Fitting a nanobody to a FUR family regulator from Leucobacter

The chemical problem at this site was a mixed surface, where a helix carrying leucine, cysteine and alanine lay close to glutamates, arginines and loops with exposed backbone. A binder had to cover nonpolar groups without stranding charged ones. The target was a FUR family transcriptional regulator from Leucobacter, possibly just one domain of it, and the binder was a nanobody. All structures and outcomes here came from computer prediction, and real binding may differ.

Target sequence: MAEGYGVPARRIREAGLRVTAARVRVWEALHATPHSSVSELALCLGASGPQASLQTLHNAVNDLTRAGLLRRVELPGSAVARYETRVGDAHHHLQCTRCGHVVDVDCAHVTGACLDGDIAGLGVVSSVEVVFRGLCAECAEELA

Starting nanobody: EVQLVESGGGLVQAGGSLRLSCVASGITLRHRVLAWYRQPPGNERDWVATINSGSTYYADSVKGRFTVSRDNAKNTLYLQMNSLEPEDTATYYCWDPLEDIWGQGTLVTVSS

The two are predicted to dock like this:
């Protein structure tokens, strides 16, 4: 039979981290609901199983992010970091300036080869992030 | 400014029903993780129910009797409360953990 933790447990172990219930549950929750903050994670995880402290959840999220298993999404004008399990691709985000909704934007929708990470000898690029700021489809329709 | 406003509370006899509403302004509730809490007189706030985009969750004490739902067109979160008991007497609050915003609360009194 498959282990109770399956794919997330294997990814965590391969990233050099000890597998804990907190790390697995955090990964699974963010996989189901991307772009969640730690406060939102705490609420959802407490509703469906043993409650971990906010500090434990912050530590798990930070460790998973540092290990490359989560992507931290920091948006302009927001004090609250969000997280997602979608890593290792060139996707980006739209932040709705009216309602705060966050939408994934696939790389195919972003123009220009500047996203290839060539910065003319100024350094070595490990990641590129583009944030579009504007209105989500719903807010745009309401104001049209 | 972001605001949450609860309504629908009142006095009801045991066994009765009420539907609470939480209307949001300044944010859209679509895709948000939202919760209902309640504060019995003289006690701390207790979690009641949570809704996210795909799931609903309930405290054991209300499971089977309460239903949380959301109407995105009206930007409103609901709590349907059936088979009310005197122990359900409390001020009920809605909460948006992303912005850490609470409503003002609406009082539910269940008489025996």

Residues were numbered sequentially along each chain, without an antibody numbering scheme. Replacements were always in the binder, and each design was made from the running best and compared with it, beginning with the starting nanobody.

The first design examined asparagine in place of Val33, which lay in the binding loop CDR1 against the target's helical Glu40, Leu43 and Cys44. Predicted binding was diminished. The nanobody could not be placed reliably, so its new contacts were unknown, but a polar amide was probably a poor cover for leucine and cysteine.

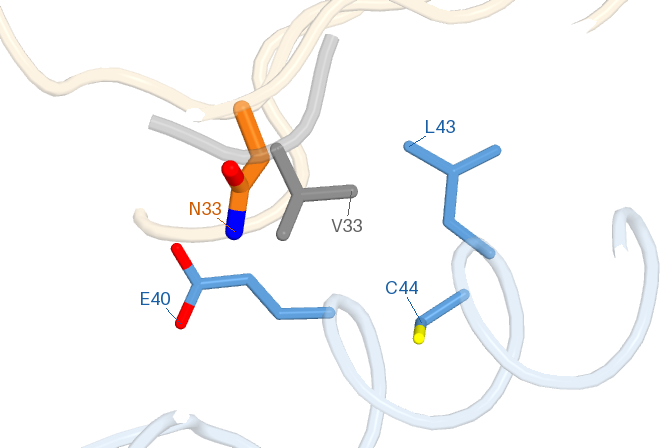
Asparagine in place of Val33 beside target Glu40, Leu43 and Cys44, with the old side chain gray, the new one orange and target residues blue. These views use one predicted model apiece and draw its polar contacts as dashes; the description keeps to bonds found in a majority of the models.

Next came proline in place of Leu98, a CDR3 residue that rested on the target's Arg82. All told, this variant was predicted to bind more weakly. No dependable pose emerged. Proline restricts the backbone and lacks an amide hydrogen, which may have disturbed the loop.

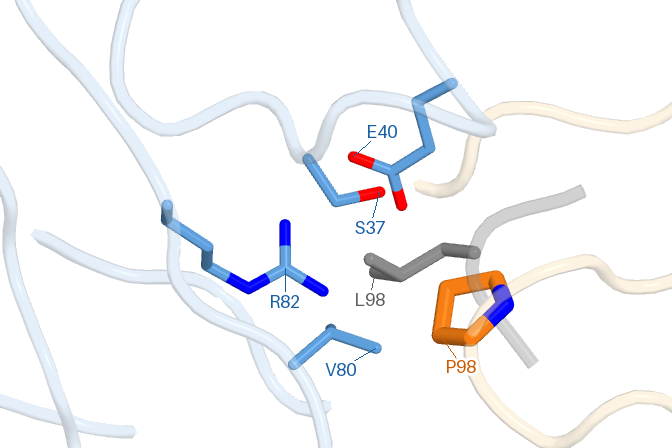
Proline in place of Leu98, with target Ser37, Glu40, Val80 and Arg82.

Methionine in place of Leu98 changed the same contact with target Arg82. The model estimated that it diminished binding. The pose was again uncertain, leaving no contacts to explain why another nonpolar side chain fared worse.

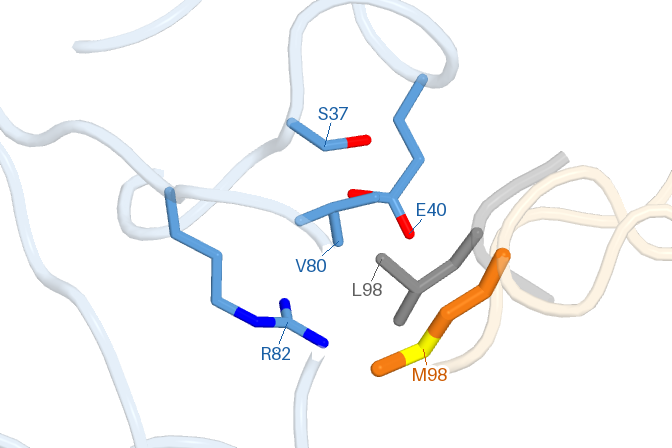
Methionine in place of Leu98, with target Ser37, Glu40, Val80 and Arg82.

In CDR1, Arg30 leaned on the target's Glu138. With asparagine in place of Arg30, the prediction was looser binding. There was no trustworthy arrangement to inspect, though a short, neutral side chain plausibly lacked the reach and charge to engage that glutamate.

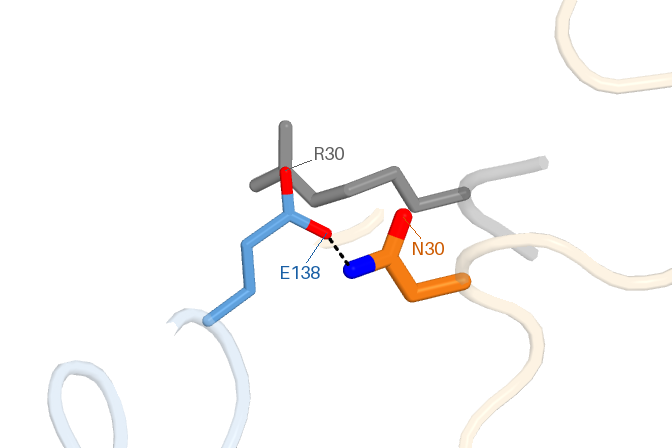
Asparagine in place of Arg30, with target Glu138.

Another design examined leucine in place of Pro97, which sat in CDR3 against target Ser39 and Leu43. Modelled binding was reduced. The complex was too uncertain to read, but proline's ring may have held the loop in a shape that suited the helix.

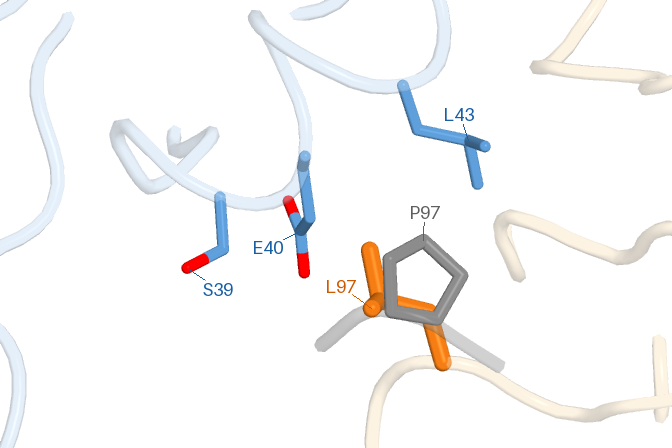
Leucine in place of Pro97, with target Ser39, Glu40 and Leu43.

Tyrosine in place of Thr28 altered a CDR1 residue that touched Cys99 in a target loop. All told, the variant was predicted to bind more strongly. Tyr28 kept that contact and also lay against the target's Arg98, forming a hydrogen bond with it. The larger side chain probably covered more of the loop. This design became the running best.

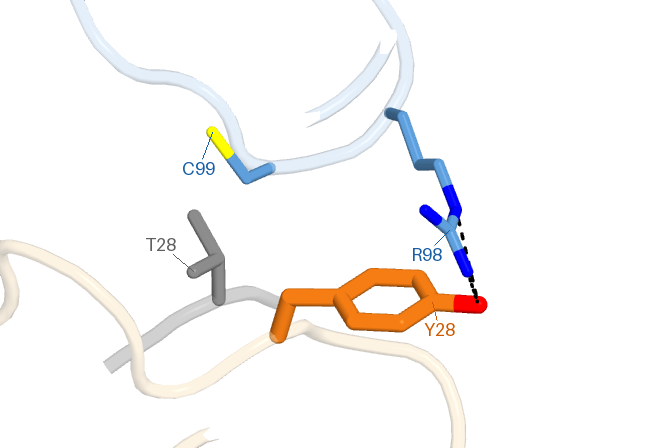
Tyrosine in place of Thr28, with target Arg98 and Cys99.

Phenylalanine in place of Trp95 followed, at a CDR3 position that pressed on target Leu43. The model estimated that it boosted binding. Phe95 met the same leucine, so the contacts did not explain the gain, although a smaller ring may have fitted more easily. The replacement was carried forward.

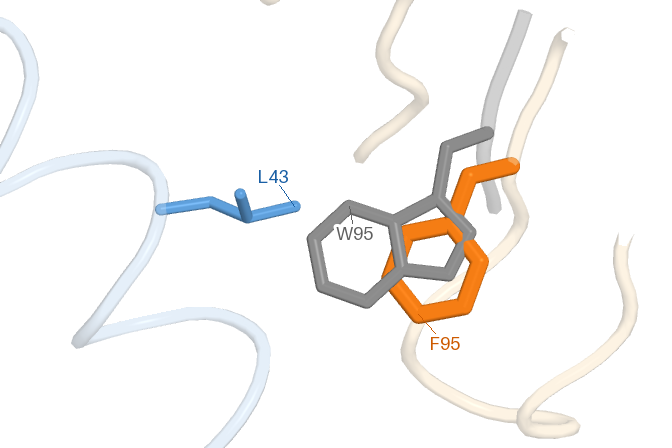
Phenylalanine in place of Trp95, with target Leu43.

In the running best, Arg32 of CDR1 only grazed target Cys99. With threonine in place of Arg32, looser binding was expected. Thr32 made no lasting contact, while the binder's His31 gained a hydrogen bond to target Glu138. Arginine's reach may have mattered, since it had bonded to the backbone of target Cys99 in the starting design.

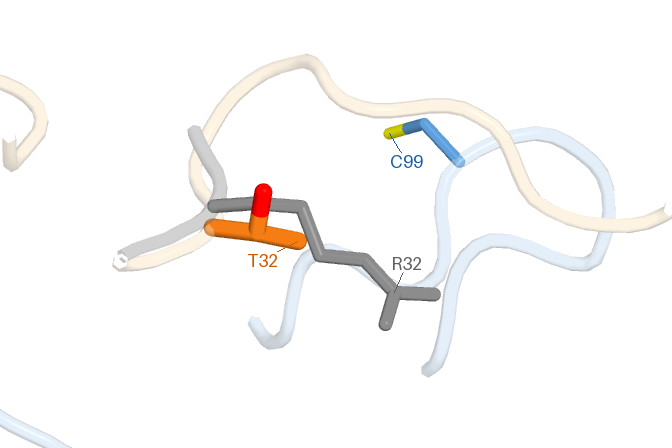
Threonine in place of Arg32, with target Cys99.

The next design combined tyrosine in place of Val33, lysine in place of Asn52, arginine in place of Leu98 and glutamate in place of Asp100. On the target, Val33 had touched Glu40, Leu43 and Cys44; Asn52, in CDR2, had touched Cys44; and Leu98 had touched Glu40, Val80 and Arg82. Asp100, in CDR3, had no stable partner. Predicted binding was enhanced, and this became the running best.

Tyr33 covered target Leu43 and Cys44, while Lys52 merely brushed target Thr33. The binder's Arg98 formed a salt bridge with target Glu40 and a hydrogen bond to the backbone of target Cys99, despite lying near the like charge of target Arg82. Glu100 hydrogen-bonded to target Ser39 and touched Val80. Elsewhere, the binder's Ile27 reached target Cys99, Tyr28 paired backbone to backbone with target Arg98, and Arg30 gained a salt bridge to target Glu138. Binder Trp47 and Tyr57 lost contact with target Ala47 and Ser48, respectively. The new polar pairings probably helped, but this comparison could not single out one replacement.

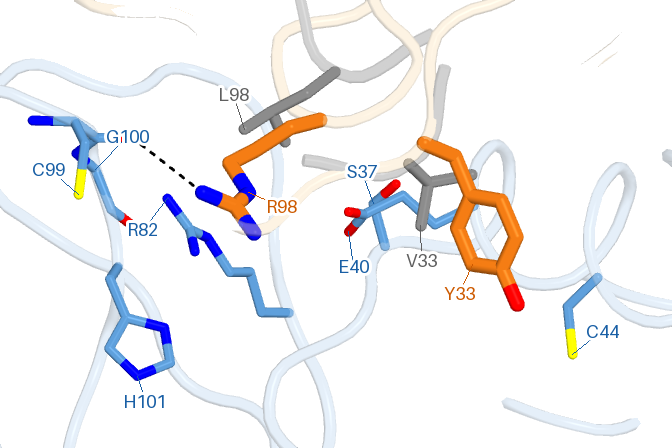
Arginine in place of Leu98 and tyrosine in place of Val33, with target Ser37, Glu40, Cys44, Arg82 and Cys99 to His101.

A CDR1 design put phenylalanine in place of Tyr28, glutamine in place of Arg30, lysine in place of Arg32 and lysine in place of Tyr33. Tyr28 had lain on target Arg98 and Cys99, and Arg30 had formed salt bridges with target Glu138 and Glu142. Arg32 had bonded to the backbone of target Cys99, and Tyr33 had covered target Leu43 and Cys44. All told, the variant was predicted to bind far more weakly. Phe28 and Lys32 kept their backbone bonds, but Phe28 lost Cys99, Lys33 lost Cys44, and Gln30 retained only a hydrogen bond to Glu142. Lost charge pairing and thinner packing were plausible causes, though their shares could not be separated.

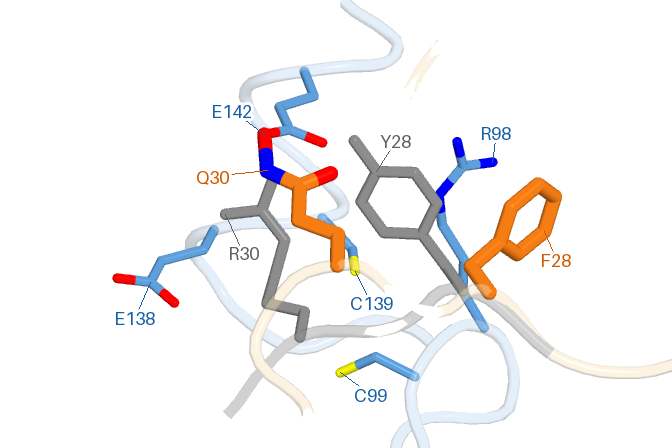
Glutamine in place of Arg30 and phenylalanine in place of Tyr28, with target Arg98, Cys99, Glu138, Cys139 and Glu142.

Tyrosine in place of Phe95 added a hydroxyl to a ring that now rested on target Ser39. The model estimated that it greatly diminished binding. Tyr95 scarcely reached the serine, and the binder lost both Ile27's contact with target Cys99 and Tyr28's backbone bond. Together with the tryptophan result, this suggested little room for anything larger than phenylalanine.

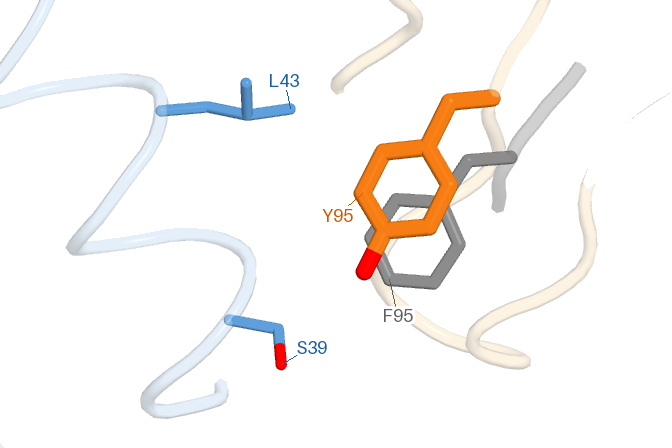
Tyrosine in place of Phe95, with target Ser39 and Leu43.

Another combination put threonine in place of Ile27, isoleucine in place of Arg30, aspartate in place of Tyr33 and tyrosine in place of Phe95. On the target, the old residues had respectively engaged Cys99, the Glu138 and Glu142 pair, Leu43 and Cys44, and Ser39. The prediction was much looser binding. Thr27 and Ile30 made only glancing contacts, and Asp33 brought a negative charge near target Glu40. Tyr95 hydrogen-bonded to Ser39, but that apparently could not offset the repulsion and lost salt bridges. No single replacement could be blamed.

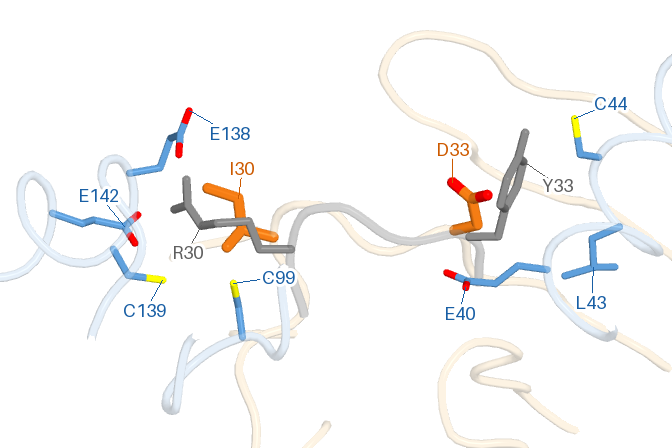
Isoleucine in place of Arg30 and aspartate in place of Tyr33, with target Glu40, Leu43, Cys44, Cys99, Glu138, Cys139 and Glu142.

The following design examined leucine in place of the binder's Arg98, which linked target Glu40 and the backbone of Cys99. Predicted binding was sharply diminished. Leucine still touched target Glu40 and Arg82 but could form neither polar link, and the binder's Glu99 lost its bonds to target Ser78 and Arg82. This reversal isolated arginine's value in the running best, probably as an anchor that also positioned its neighbor.

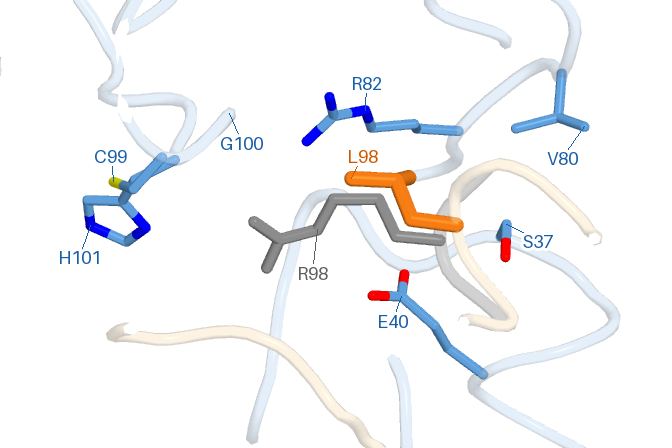
Leucine in place of binder Arg98, with target Ser37, Glu40, Val80, Arg82 and Cys99 to His101.

Leucine in place of Tyr28 changed the residue lying along target Arg98 and Cys99. All told, the variant was predicted to bind about as well, and tyrosine stayed. Leu28 preserved both contacts and the backbone bond, suggesting that bulk mattered more here than an aromatic ring or hydroxyl.

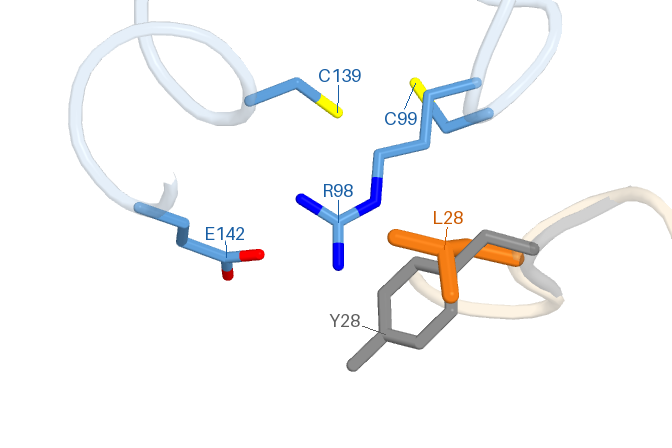
Leucine in place of Tyr28, with target Arg98, Cys99, Cys139 and Glu142.

Next came methionine in place of Ile27, alanine in place of Tyr57, valine in place of Pro97 and valine in place of Glu99. Ile27 had touched target Cys99, and Tyr57, in CDR2, target Ala47. Pro97 had rested on the target's helix with its backbone bonded to Ser37, while Glu99 had held target Ser78 and Arg82. The model estimated that binding fell steeply. No reliable complex emerged, so the cause stayed open, though several supports had been changed at once.

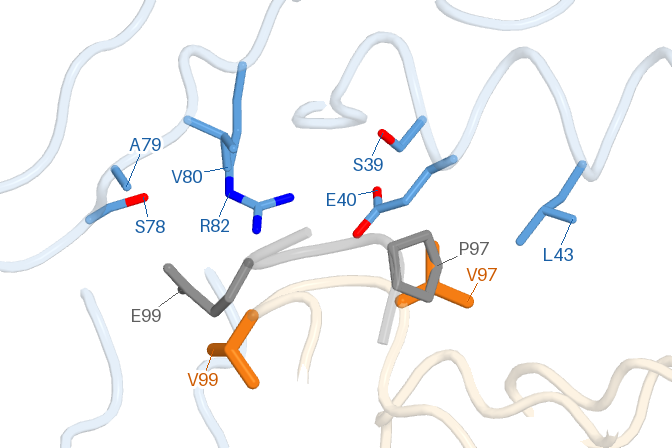
Valine in place of both Pro97 and Glu99, with target Ser39, Glu40, Leu43, Ser78 to Val80 and Arg82.

Glu99 of CDR3 made a hydrogen bond to target Ser78 and a salt bridge with target Arg82. With tyrosine in place of Glu99, looser binding was predicted. The ring only skimmed target Val80, Arg82, Gln95 and Gly100, probably a poor exchange for a well-paired negative charge.

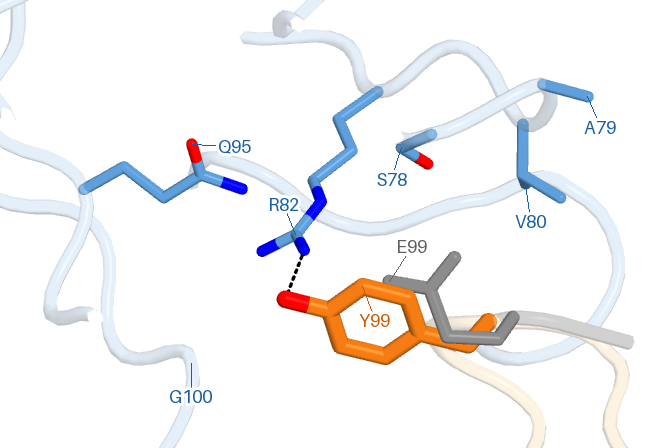
Tyrosine in place of Glu99, with target Ser78 to Val80, Arg82, Gln95 and Gly100.

A further design examined tyrosine in place of His31, a CDR1 residue hydrogen-bonded to target Glu138. Predicted binding was essentially unaffected, and histidine stayed. Tyr31 lay against the glutamate instead, and the binder's Arg30 lost its salt bridge to it. The added packing may have balanced the lost polar bonds.

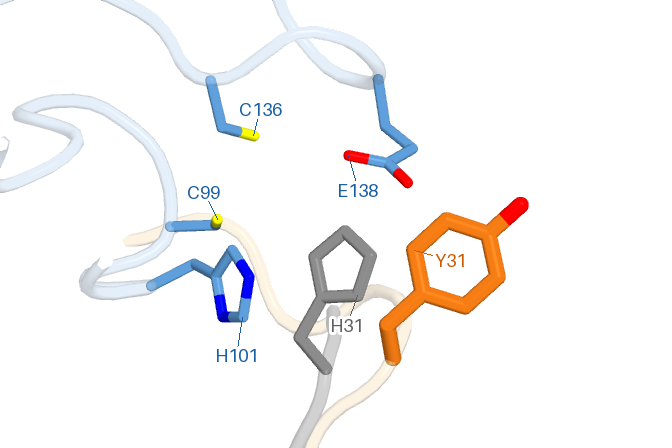
Tyrosine in place of His31, with target Cys99, His101, Cys136 and Glu138.

The best design overall carried Tyr28, Tyr33, Lys52, Phe95, Arg98 and Glu100. It was predicted to bind far better than the starting nanobody, with a confidently modelled interface.

Final nanobody: EVQLVESGGGLVQAGGSLRLSCVASGIYLRHRYLAWYRQPPGNERDWVATIKSGSTYYADSVKGRFTVSRDNAKNTLYLQMNSLEPEDTATYYCFDPREEIWGQGTLVTVSS

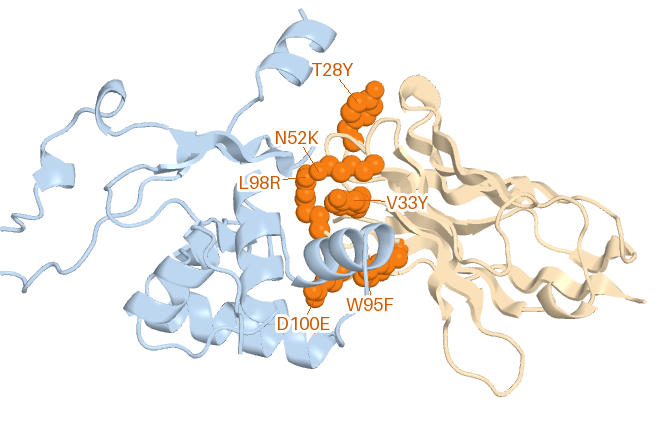
The final complex, with the target pale blue, the binder pale orange and side chains that differ from the start as orange spheres.

The predictions favored an interface carried mainly by CDR1 and CDR3. In CDR3, they favored arginine at binder position 98 for target Glu40 and the Cys99 backbone, glutamate at 99 for target Ser78 and Arg82, and proline at 97 and phenylalanine at 95 against the helix. In CDR1, they favored tyrosine or leucine at 28 along the target's loop, arginine at 30 facing target Glu138 and Glu142, arginine over threonine at 32, and a largely nonpolar side chain at 33 over target Leu43 and Cys44. Position 31 accepted histidine or tyrosine, while Tyr33, Lys52 and Glu100 were never tested alone. The predictions argued against small polar residues at 33, rings larger than phenylalanine at 95, replacing Pro97, and removing the charges at 30, 98 or 99.